Mutating a nanobody against a DUF469 family protein

The target is a DUF469 family protein from Gammaproteobacteria, or possibly one domain of it. Its site combines a helix bearing acidic and hydrophobic side chains with neighboring strands, one rich in glycine.

Target sequence: MANPKMKRRLRKKLYLDDFAVLGFDFSCEIDSNSELDVDGFFDGLIQLIESRNLLIGGVGTETEFSGFITSNERYSSATDEDREALKSWFDSVKGLDNIKVEPLCDAHYGY

Starting nanobody (VHH) sequence: DVQLQASGGGSVQAGGSLRLSCVASQNNGPIRVAGWYRQVPGSQRERVALILQILPLYAGSVEGRFTISRDNAKNSIYLQMNNLKPEDSAVYYCRARYDEPYWGQGTQVTVSS

A model of the two together, with the target as the first chain:
């Protein structure tokens, strides 16, 4: 559907075609009955995100949150390896429920 | 060694607003996790808000009323508190995590009915 004559500068500005980048959604809950060190958990989460040069955004409460993860590098994509690393890390944390880590999708347009 | 200076506390009537600030003494790179906590004498310190990059997280009791933010250029963390209630009265502490976590001294918030 995209017109192949669109100038490179515009495609780059709009993150289209050869400048499209991927990310993924996630969600989870923290079991309020667990003994999870919540401060330590979020300290660990950000360390994982930064170690893989990723960016995390979203919304939530300390017990139920969801968000989106992309590469922290402009014009780079998050990868399936990043996605699997996050999923494995969440799975290793005792006290999380309803973990969902979604397939890669377009970071700007959602598909 | 990082020093965090918290300020902006005070007395206000219920329904009022306050804005807390927390300034780091020096530029130690970007804050990895920023947060605000509060404590009433005789109770355990409770987490009020955290922010990871651009993911803010709130205690259920303050969601929709409080907003955490930060300004890395000013080495500062903020908490905008709207529609304050007497149960929000506490000493508020900021926390910034770089490679290690650091705590500010408290700033008193008192909300009268």
């Amino acid at each position: 559907m995209a017109n192949p004559k669109m100038k490179r500068r515009l495609r780059k500005k709009l993150y289209l075609d050869d400048f499209a980048v991927l990310g993924f959604d996630f969600s989870c809950e923290i079991d309020s009955n667990s003994e999870l060190d919540v401060d330590g958990f979020f300290d660990g989460l950000i360390q994982l995100i930064e170690s893989r040069n990723l960016l995390i955004g979203g919304v939530g409460t300390e017990t139920e949150f969801s968000g989106f993860i992309t590469s922290n590098e402009r014009y780079s994509s998050a990868t399936d390896e990043d996605r699997e690393a996050l999923k494995s890390w969440f799975d290793s944390v005792k006290g999380l429920d309803n973990i969902k880590v979604e397939p890669l999708c377009d970071a700007h347009y959602g598909y | 060694d990082v020093q965090l200076q918290a300020s902006g506390g005070g007395s206000v009537q219920a329904g009022g607003s306050l804005r807390l600030s927390c300034v780091a003494s020096q530029n130690n790179g970007p804050i990895r996790v920023a947060g605000w906590y509060r404590q009433v004498p005789g109770s355990q310190r409770e987490r009020v808000a955290l922010i990871l990059q651009i993911l803010p997280l709130y205690a259920g009791s303050v969601e929709g009323r409080f907003t955490i933010s930060r300004d890395n250029a000013k080495n500062s963390i903020y908490l905008q508190m709207n529609n304050l209630k007497p149960e929000d009265s506490a000493v508020y502490y900021c926390r910034a995590r770089y490679d290690e976590p650091y705590w500010g001294q408290g700033t008193q918030v008192t909300v009268s009915s």

All structures and effects here are computed rather than measured, with each outcome resting on how a structure prediction model rates the interface. Residues are numbered sequentially along each chain, not by an antibody scheme.

At the start, the binder's CDR2 loop lies along the target's glycine-rich strand. Binder Arg32, Arg47, Arg95 and Arg97 form salt bridges with the target's acidic residues.

Checked in silico, I54E+L55F looks like a large upgrade. In CDR2, Phe55 keeps leucine's contacts with target Ile56 through Val59 and also reaches target Phe26 and Phe65. Binder Glu54 gives up isoleucine's packing but keeps the backbone hydrogen bond to target Ile56 and adds one to Gly58. Glycines plausibly leave room for an aromatic ring, though this mutant cannot divide the credit. Both mutations enter the running best.

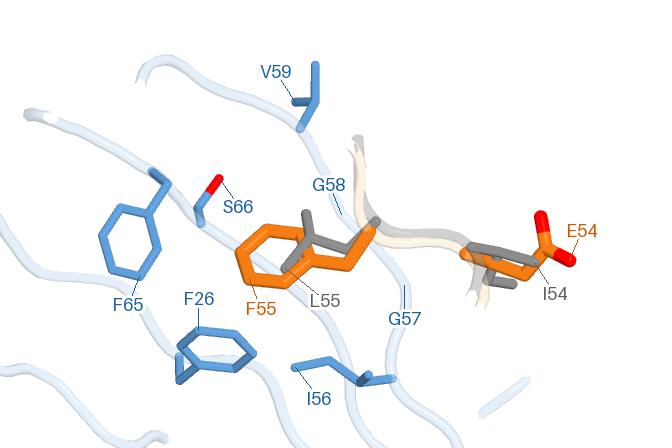
I54E+L55F near target Phe26, Ile56 through Val59 and Phe65, with old side chains gray, new ones orange and target residues blue. The close-ups each come from a single predicted structure, whose polar contacts are dashed; the text goes by what most predictions agree on, which may be fewer bonds.

By the model's reckoning, G29L binds far more weakly than the running best, and it is dropped. Neither residue at this CDR1 position touches the target consistently, although binder Arg32 loses its packing against target Ile46. Glycine may permit a loop shape that leucine resists.

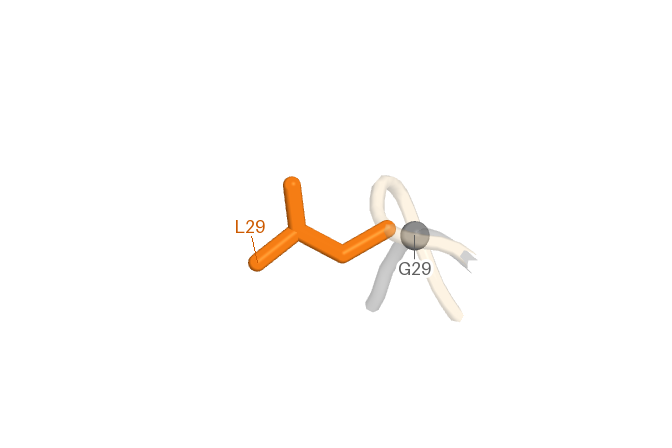
G29L, with no target residue close enough to draw.

R32D seems to diminish predicted affinity sharply and is discarded. Arg32, in CDR1, rests against target Ile46 and forms a salt bridge with Glu50. Aspartate loses both interactions and puts a negative charge near that glutamate, probably turning attraction into repulsion.

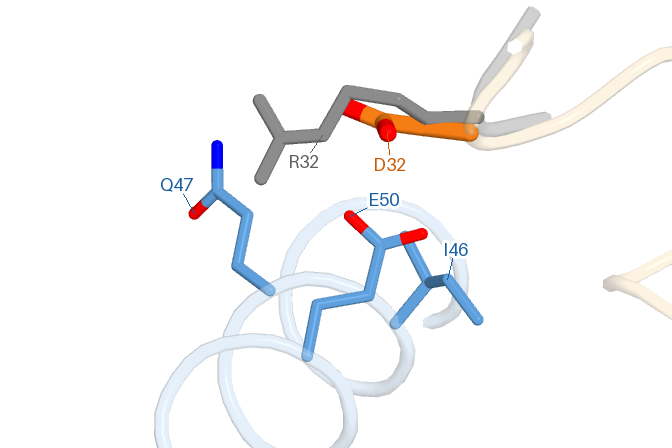
R32D beside target Ile46, Gln47 and Glu50.

On a computational check, L57D+Y58W looks like a downgrade and is left behind. Binder Leu57 nestles among target Phe42, Gly60, Thr61 and Phe65, whereas aspartate finds no stable partner. The binder shifts pose, with Trp58 lying on target Gly57 through Val59 and no longer making tyrosine's backbone bonds. A charge probably suits leucine's largely nonpolar niche poorly, but either mutation could be responsible.

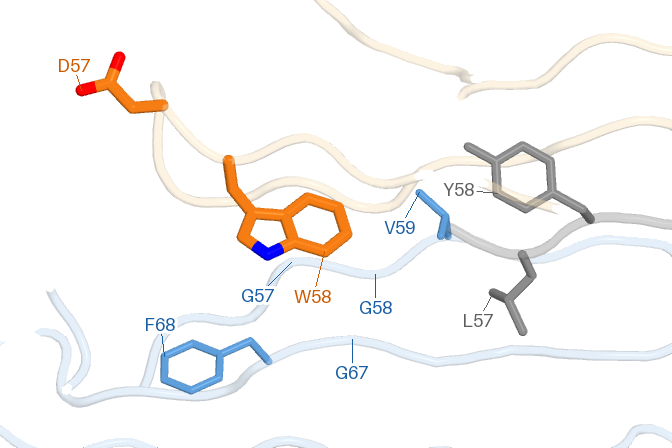
L57D+Y58W, with the old binder laid onto the new pose, near target Gly57 through Val59, Gly67 and Phe68.

The model rates F55I a much weaker binder, so phenylalanine stays. Isoleucine still covers target Ile56 through Gly58 but loses Phe26, Val59 and Phe65. Hydrophobicity alone appears insufficient: a shorter, branched side chain lacks the ring's reach toward the target's aromatics.

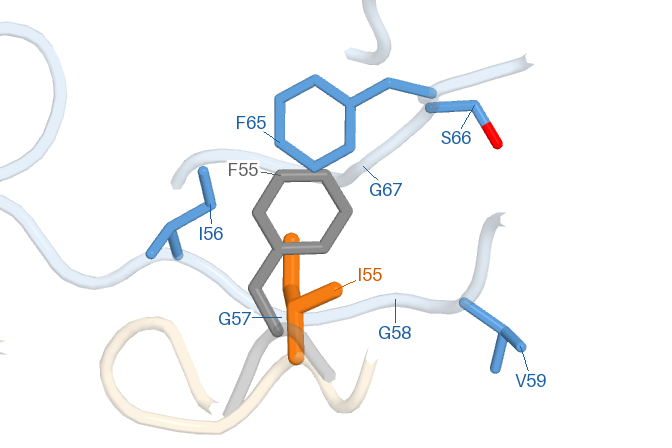
F55I beside target Ile56 through Val59 and Phe65 through Gly67.

V33P+L50A is predicted to diminish affinity greatly and is rejected. Pro33 in CDR1 keeps contact with target Ile46 and adds Asp43, while Ala50 in CDR2 still meets target Phe42. However, binder Leu52 and Gln53 lose some helix contacts, and Glu54 loses a backbone bond. Proline's rigidity or alanine's smaller bulk may disturb how CDR2 sits.

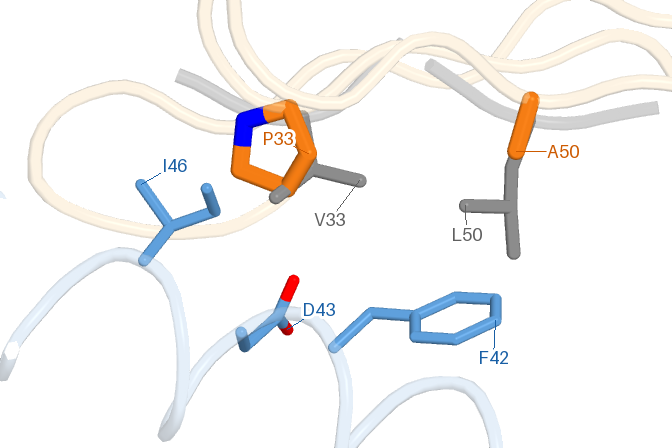
V33P+L50A beside target Phe42, Asp43 and Ile46.

Tested in silico, Y58L looks like a downgrade, so tyrosine remains. Leucine preserves this CDR2 position's backbone hydrogen bonds to target Gly60 and Glu62, and the contacts do not explain the loss.

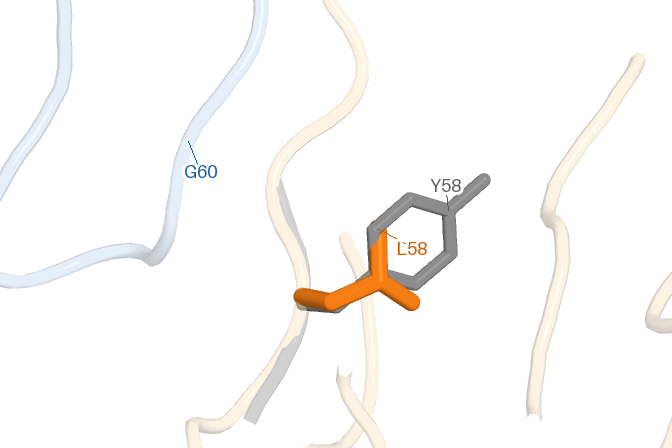
Y58L beside target Gly60.

By the model's reckoning, R97L is a stronger binder than the running best. In CDR3, leucine gives up arginine's salt bridge to target Asp43 while still lying against that residue. Binder Arg95 also pairs with that aspartate, so a second charge may be dispensable, though the source of the gain is unclear. The running best becomes I54E+L55F+R97L.

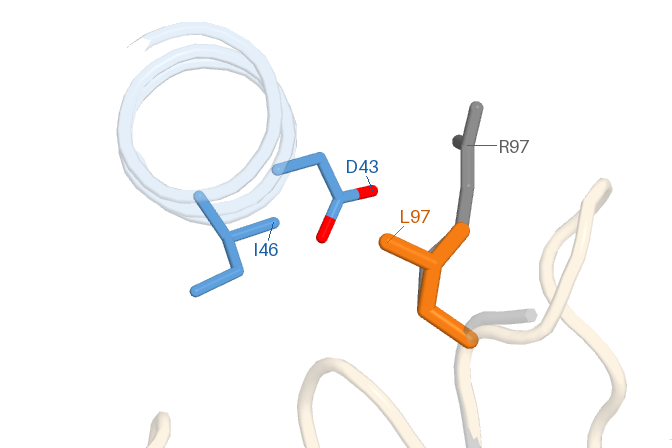
R97L beside target Asp43 and Ile46.

G29L+R32K seems to lower computed affinity and is not kept. Binder Lys32 retains the salt bridge to target Glu50 and contact with Ile46, but lacks the packing on Glu50 and hydrogen bond to target Gln47 that arginine now makes. Binder Leu29 again has no lasting contact. Since G29L alone is harmful, lysine cannot be singled out for blame.

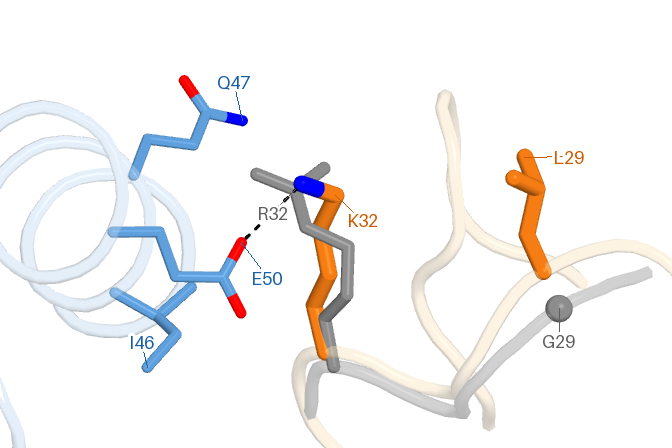
G29L+R32K with target Ile46, Gln47 and Glu50.

Checked computationally, F55R looks like a major downgrade and is discarded. Arginine lies along target Gly57 through Val59 but loses Phe26, Ile56 and Phe65. As with isoleucine, the aromatic contacts vanish, suggesting that a long, charged side chain cannot replace a flat, nonpolar ring.

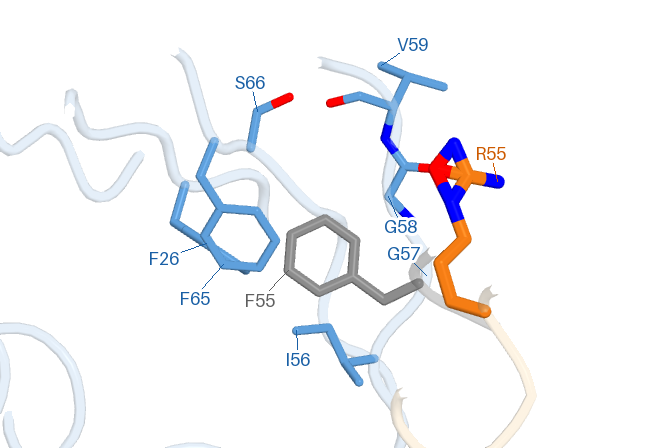
F55R near target Phe26, Ile56 through Val59 and Phe65.

The model finds E54D about as good a binder as the running best, which keeps Glu54. Both backbone hydrogen bonds, to target Ile56 and Gly58, survive. These use main-chain atoms, which probably explains why shortening the side chain matters little.

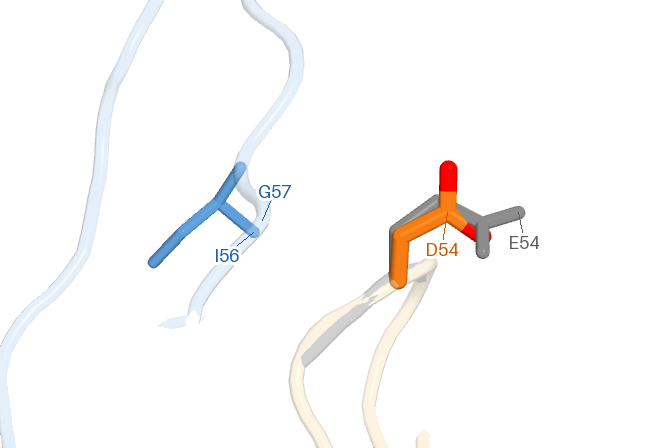
E54D beside target Ile56 and Gly57.

R32P+Y58W is expected to diminish affinity severely and is dropped. Binder Pro32 still touches target Ile46 and Glu50 but cannot supply arginine's salt bridge or hydrogen bond. Binder Trp58 only grazes target Gly60 through Glu62, and the backbone bonds at binder positions 54 and 58 disappear. Both helix and strand contacts suffer, and the two mutations' shares cannot be separated.

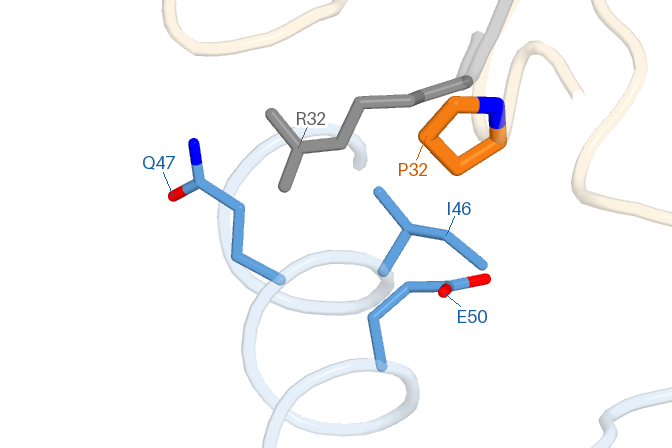
R32P beside target Ile46, Gln47 and Glu50.

In silico, Y58M looks like a wash, and tyrosine stays. Methionine keeps the backbone bond to target Gly60, and the binder's own Gly60 gains a hydrogen bond to target Glu62. A ring thus seems unnecessary here, although leucine's result warns that not every replacement is tolerated.

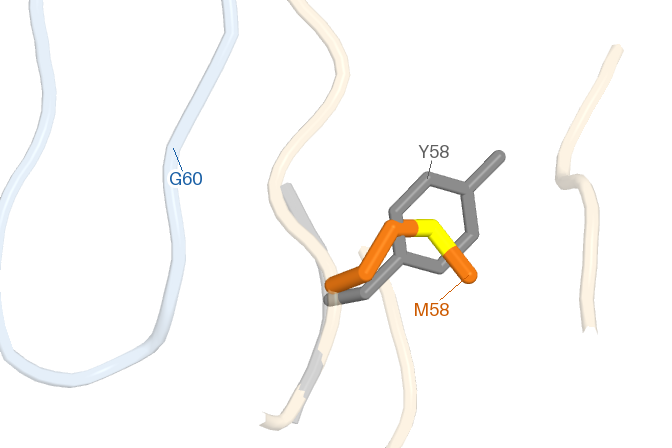
Y58M beside target Gly60.

By the model's estimate, E100R binds about as well as the running best and is not adopted. Neither side chain at this CDR3 position engages the target steadily, so even a charge reversal apparently has little to act on.

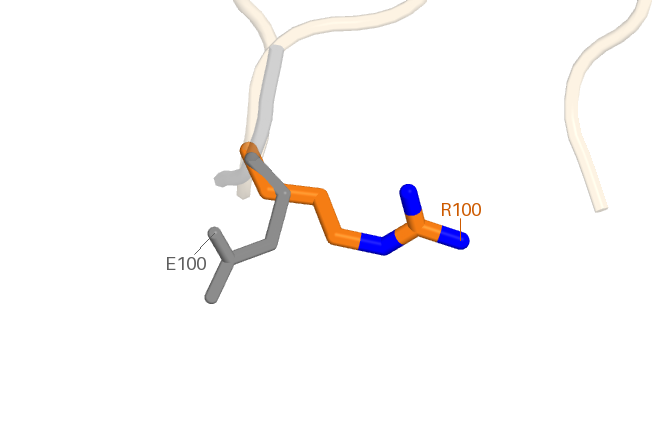
E100R, with no target residue near enough to show.

P101V seems to leave predicted affinity intact, and proline stays. In CDR3, Pro101 has no persistent target contact, and valine merely brushes target Asp43, probably too lightly to matter.

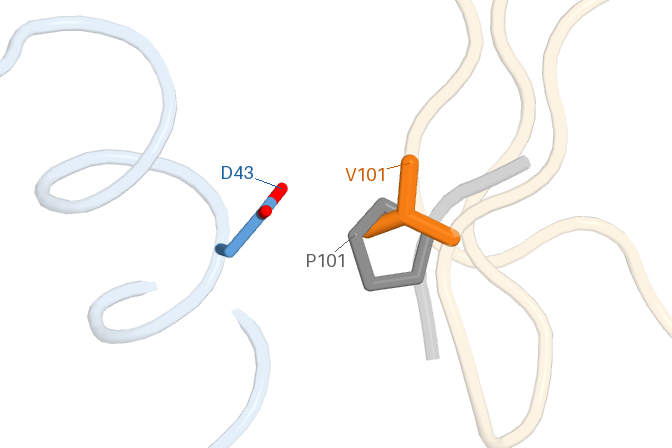
P101V beside target Asp43.

Checked in silico, E54Q comes out about even, leaving the running best unchanged. Glutamine holds the same backbone bonds to target Ile56 and Gly58, which suggests that this position does not need a negative charge.

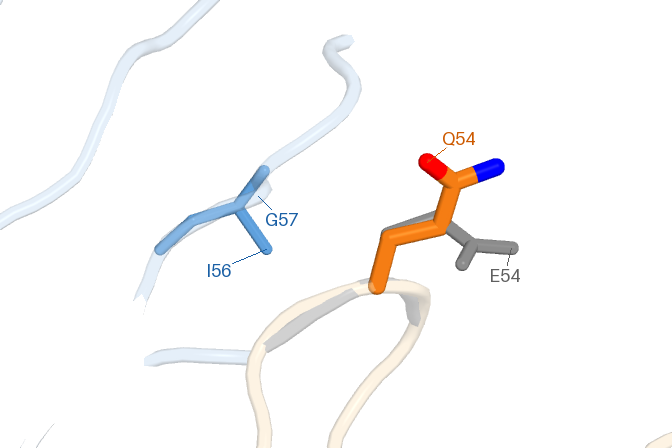
E54Q beside target Ile56 and Gly57.

The model judges L57I roughly equal to the running best, so leucine remains. Isoleucine keeps the contacts with target Phe42, Gly60, Thr61 and Phe65 and adds Glu62. This niche appears to accept either aliphatic shape.

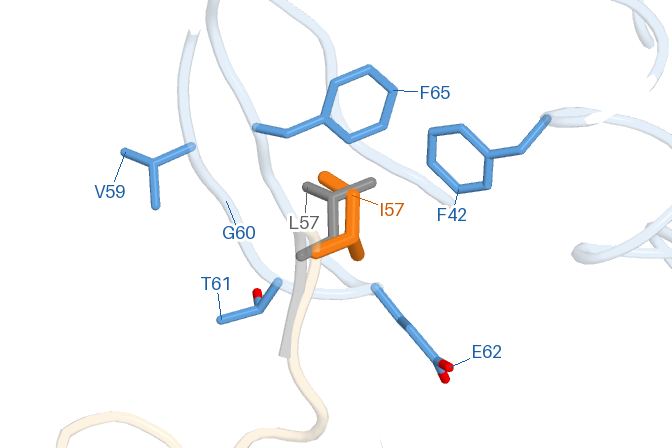
L57I among target Phe42, Val59 through Glu62 and Phe65.

E54G+L97Y seems to diminish predicted affinity greatly and is rejected. The model cannot place this binder reliably, so the fate of Glu54's backbone bonds and Leu97's contact with target Asp43 is unknown. Glycine might loosen CDR2, or tyrosine might crowd the target helix, but both ideas are conjecture.

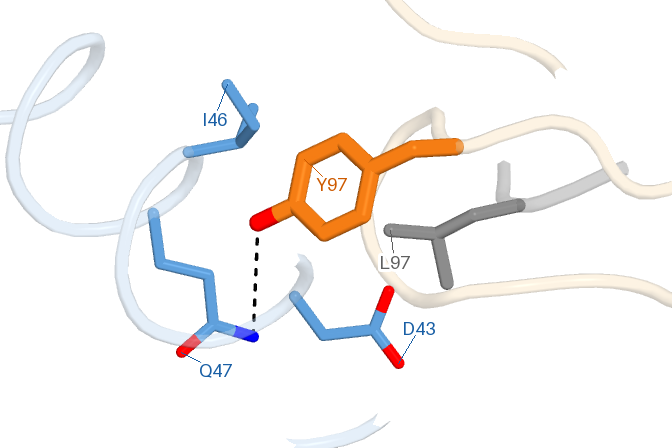
L97Y near target Asp43, Ile46 and Gln47.

The best design overall is I54E+L55F+R97L, which has a confidently modelled interface and is predicted to bind far better than the start.

Final sequence: DVQLQASGGGSVQAGGSLRLSCVASQNNGPIRVAGWYRQVPGSQRERVALILQEFPLYAGSVEGRFTISRDNAKNSIYLQMNNLKPEDSAVYYCRALYDEPYWGQGTQVTVSS

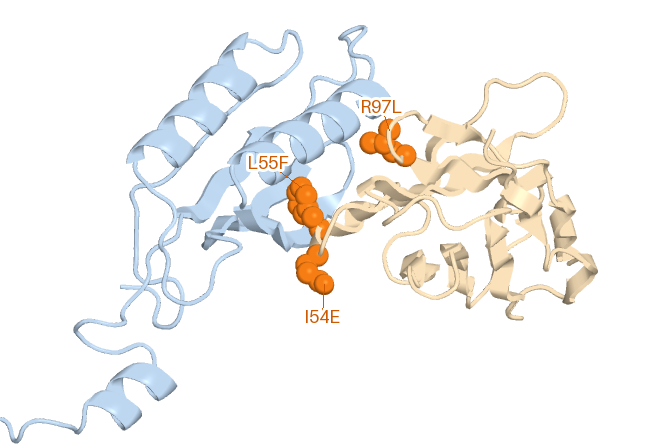
The whole final complex, with the target pale blue, the binder pale orange and the side chains of I54E+L55F+R97L as orange spheres.

Along this target's glycine-rich strand, the predictions favor a CDR2 that pairs backbone to backbone through binder positions 54 and 58 and supplies nonpolar side chains between them. Position 55 does best with phenylalanine, which reaches target Phe26 and Phe65, while position 57 takes leucine or isoleucine. Glutamate, aspartate and glutamine serve alike at 54, as do tyrosine and methionine at 58.

Along the helix, the favored design pairs binder Arg32 with target Glu50, and leucine is preferred to arginine at binder position 97. Binder Tyr37, Arg47 and Arg95 also meet the target's acids, though their importance is untested. The predictions argue against aspartate at binder position 32, isoleucine or arginine at 55, and leucine at 29 or 58. Proline at 32 or 33, alanine at 50, glycine at 54, aspartate at 57, tryptophan at 58 and tyrosine at 97 also deserve caution, although the evidence against them comes only from double mutants.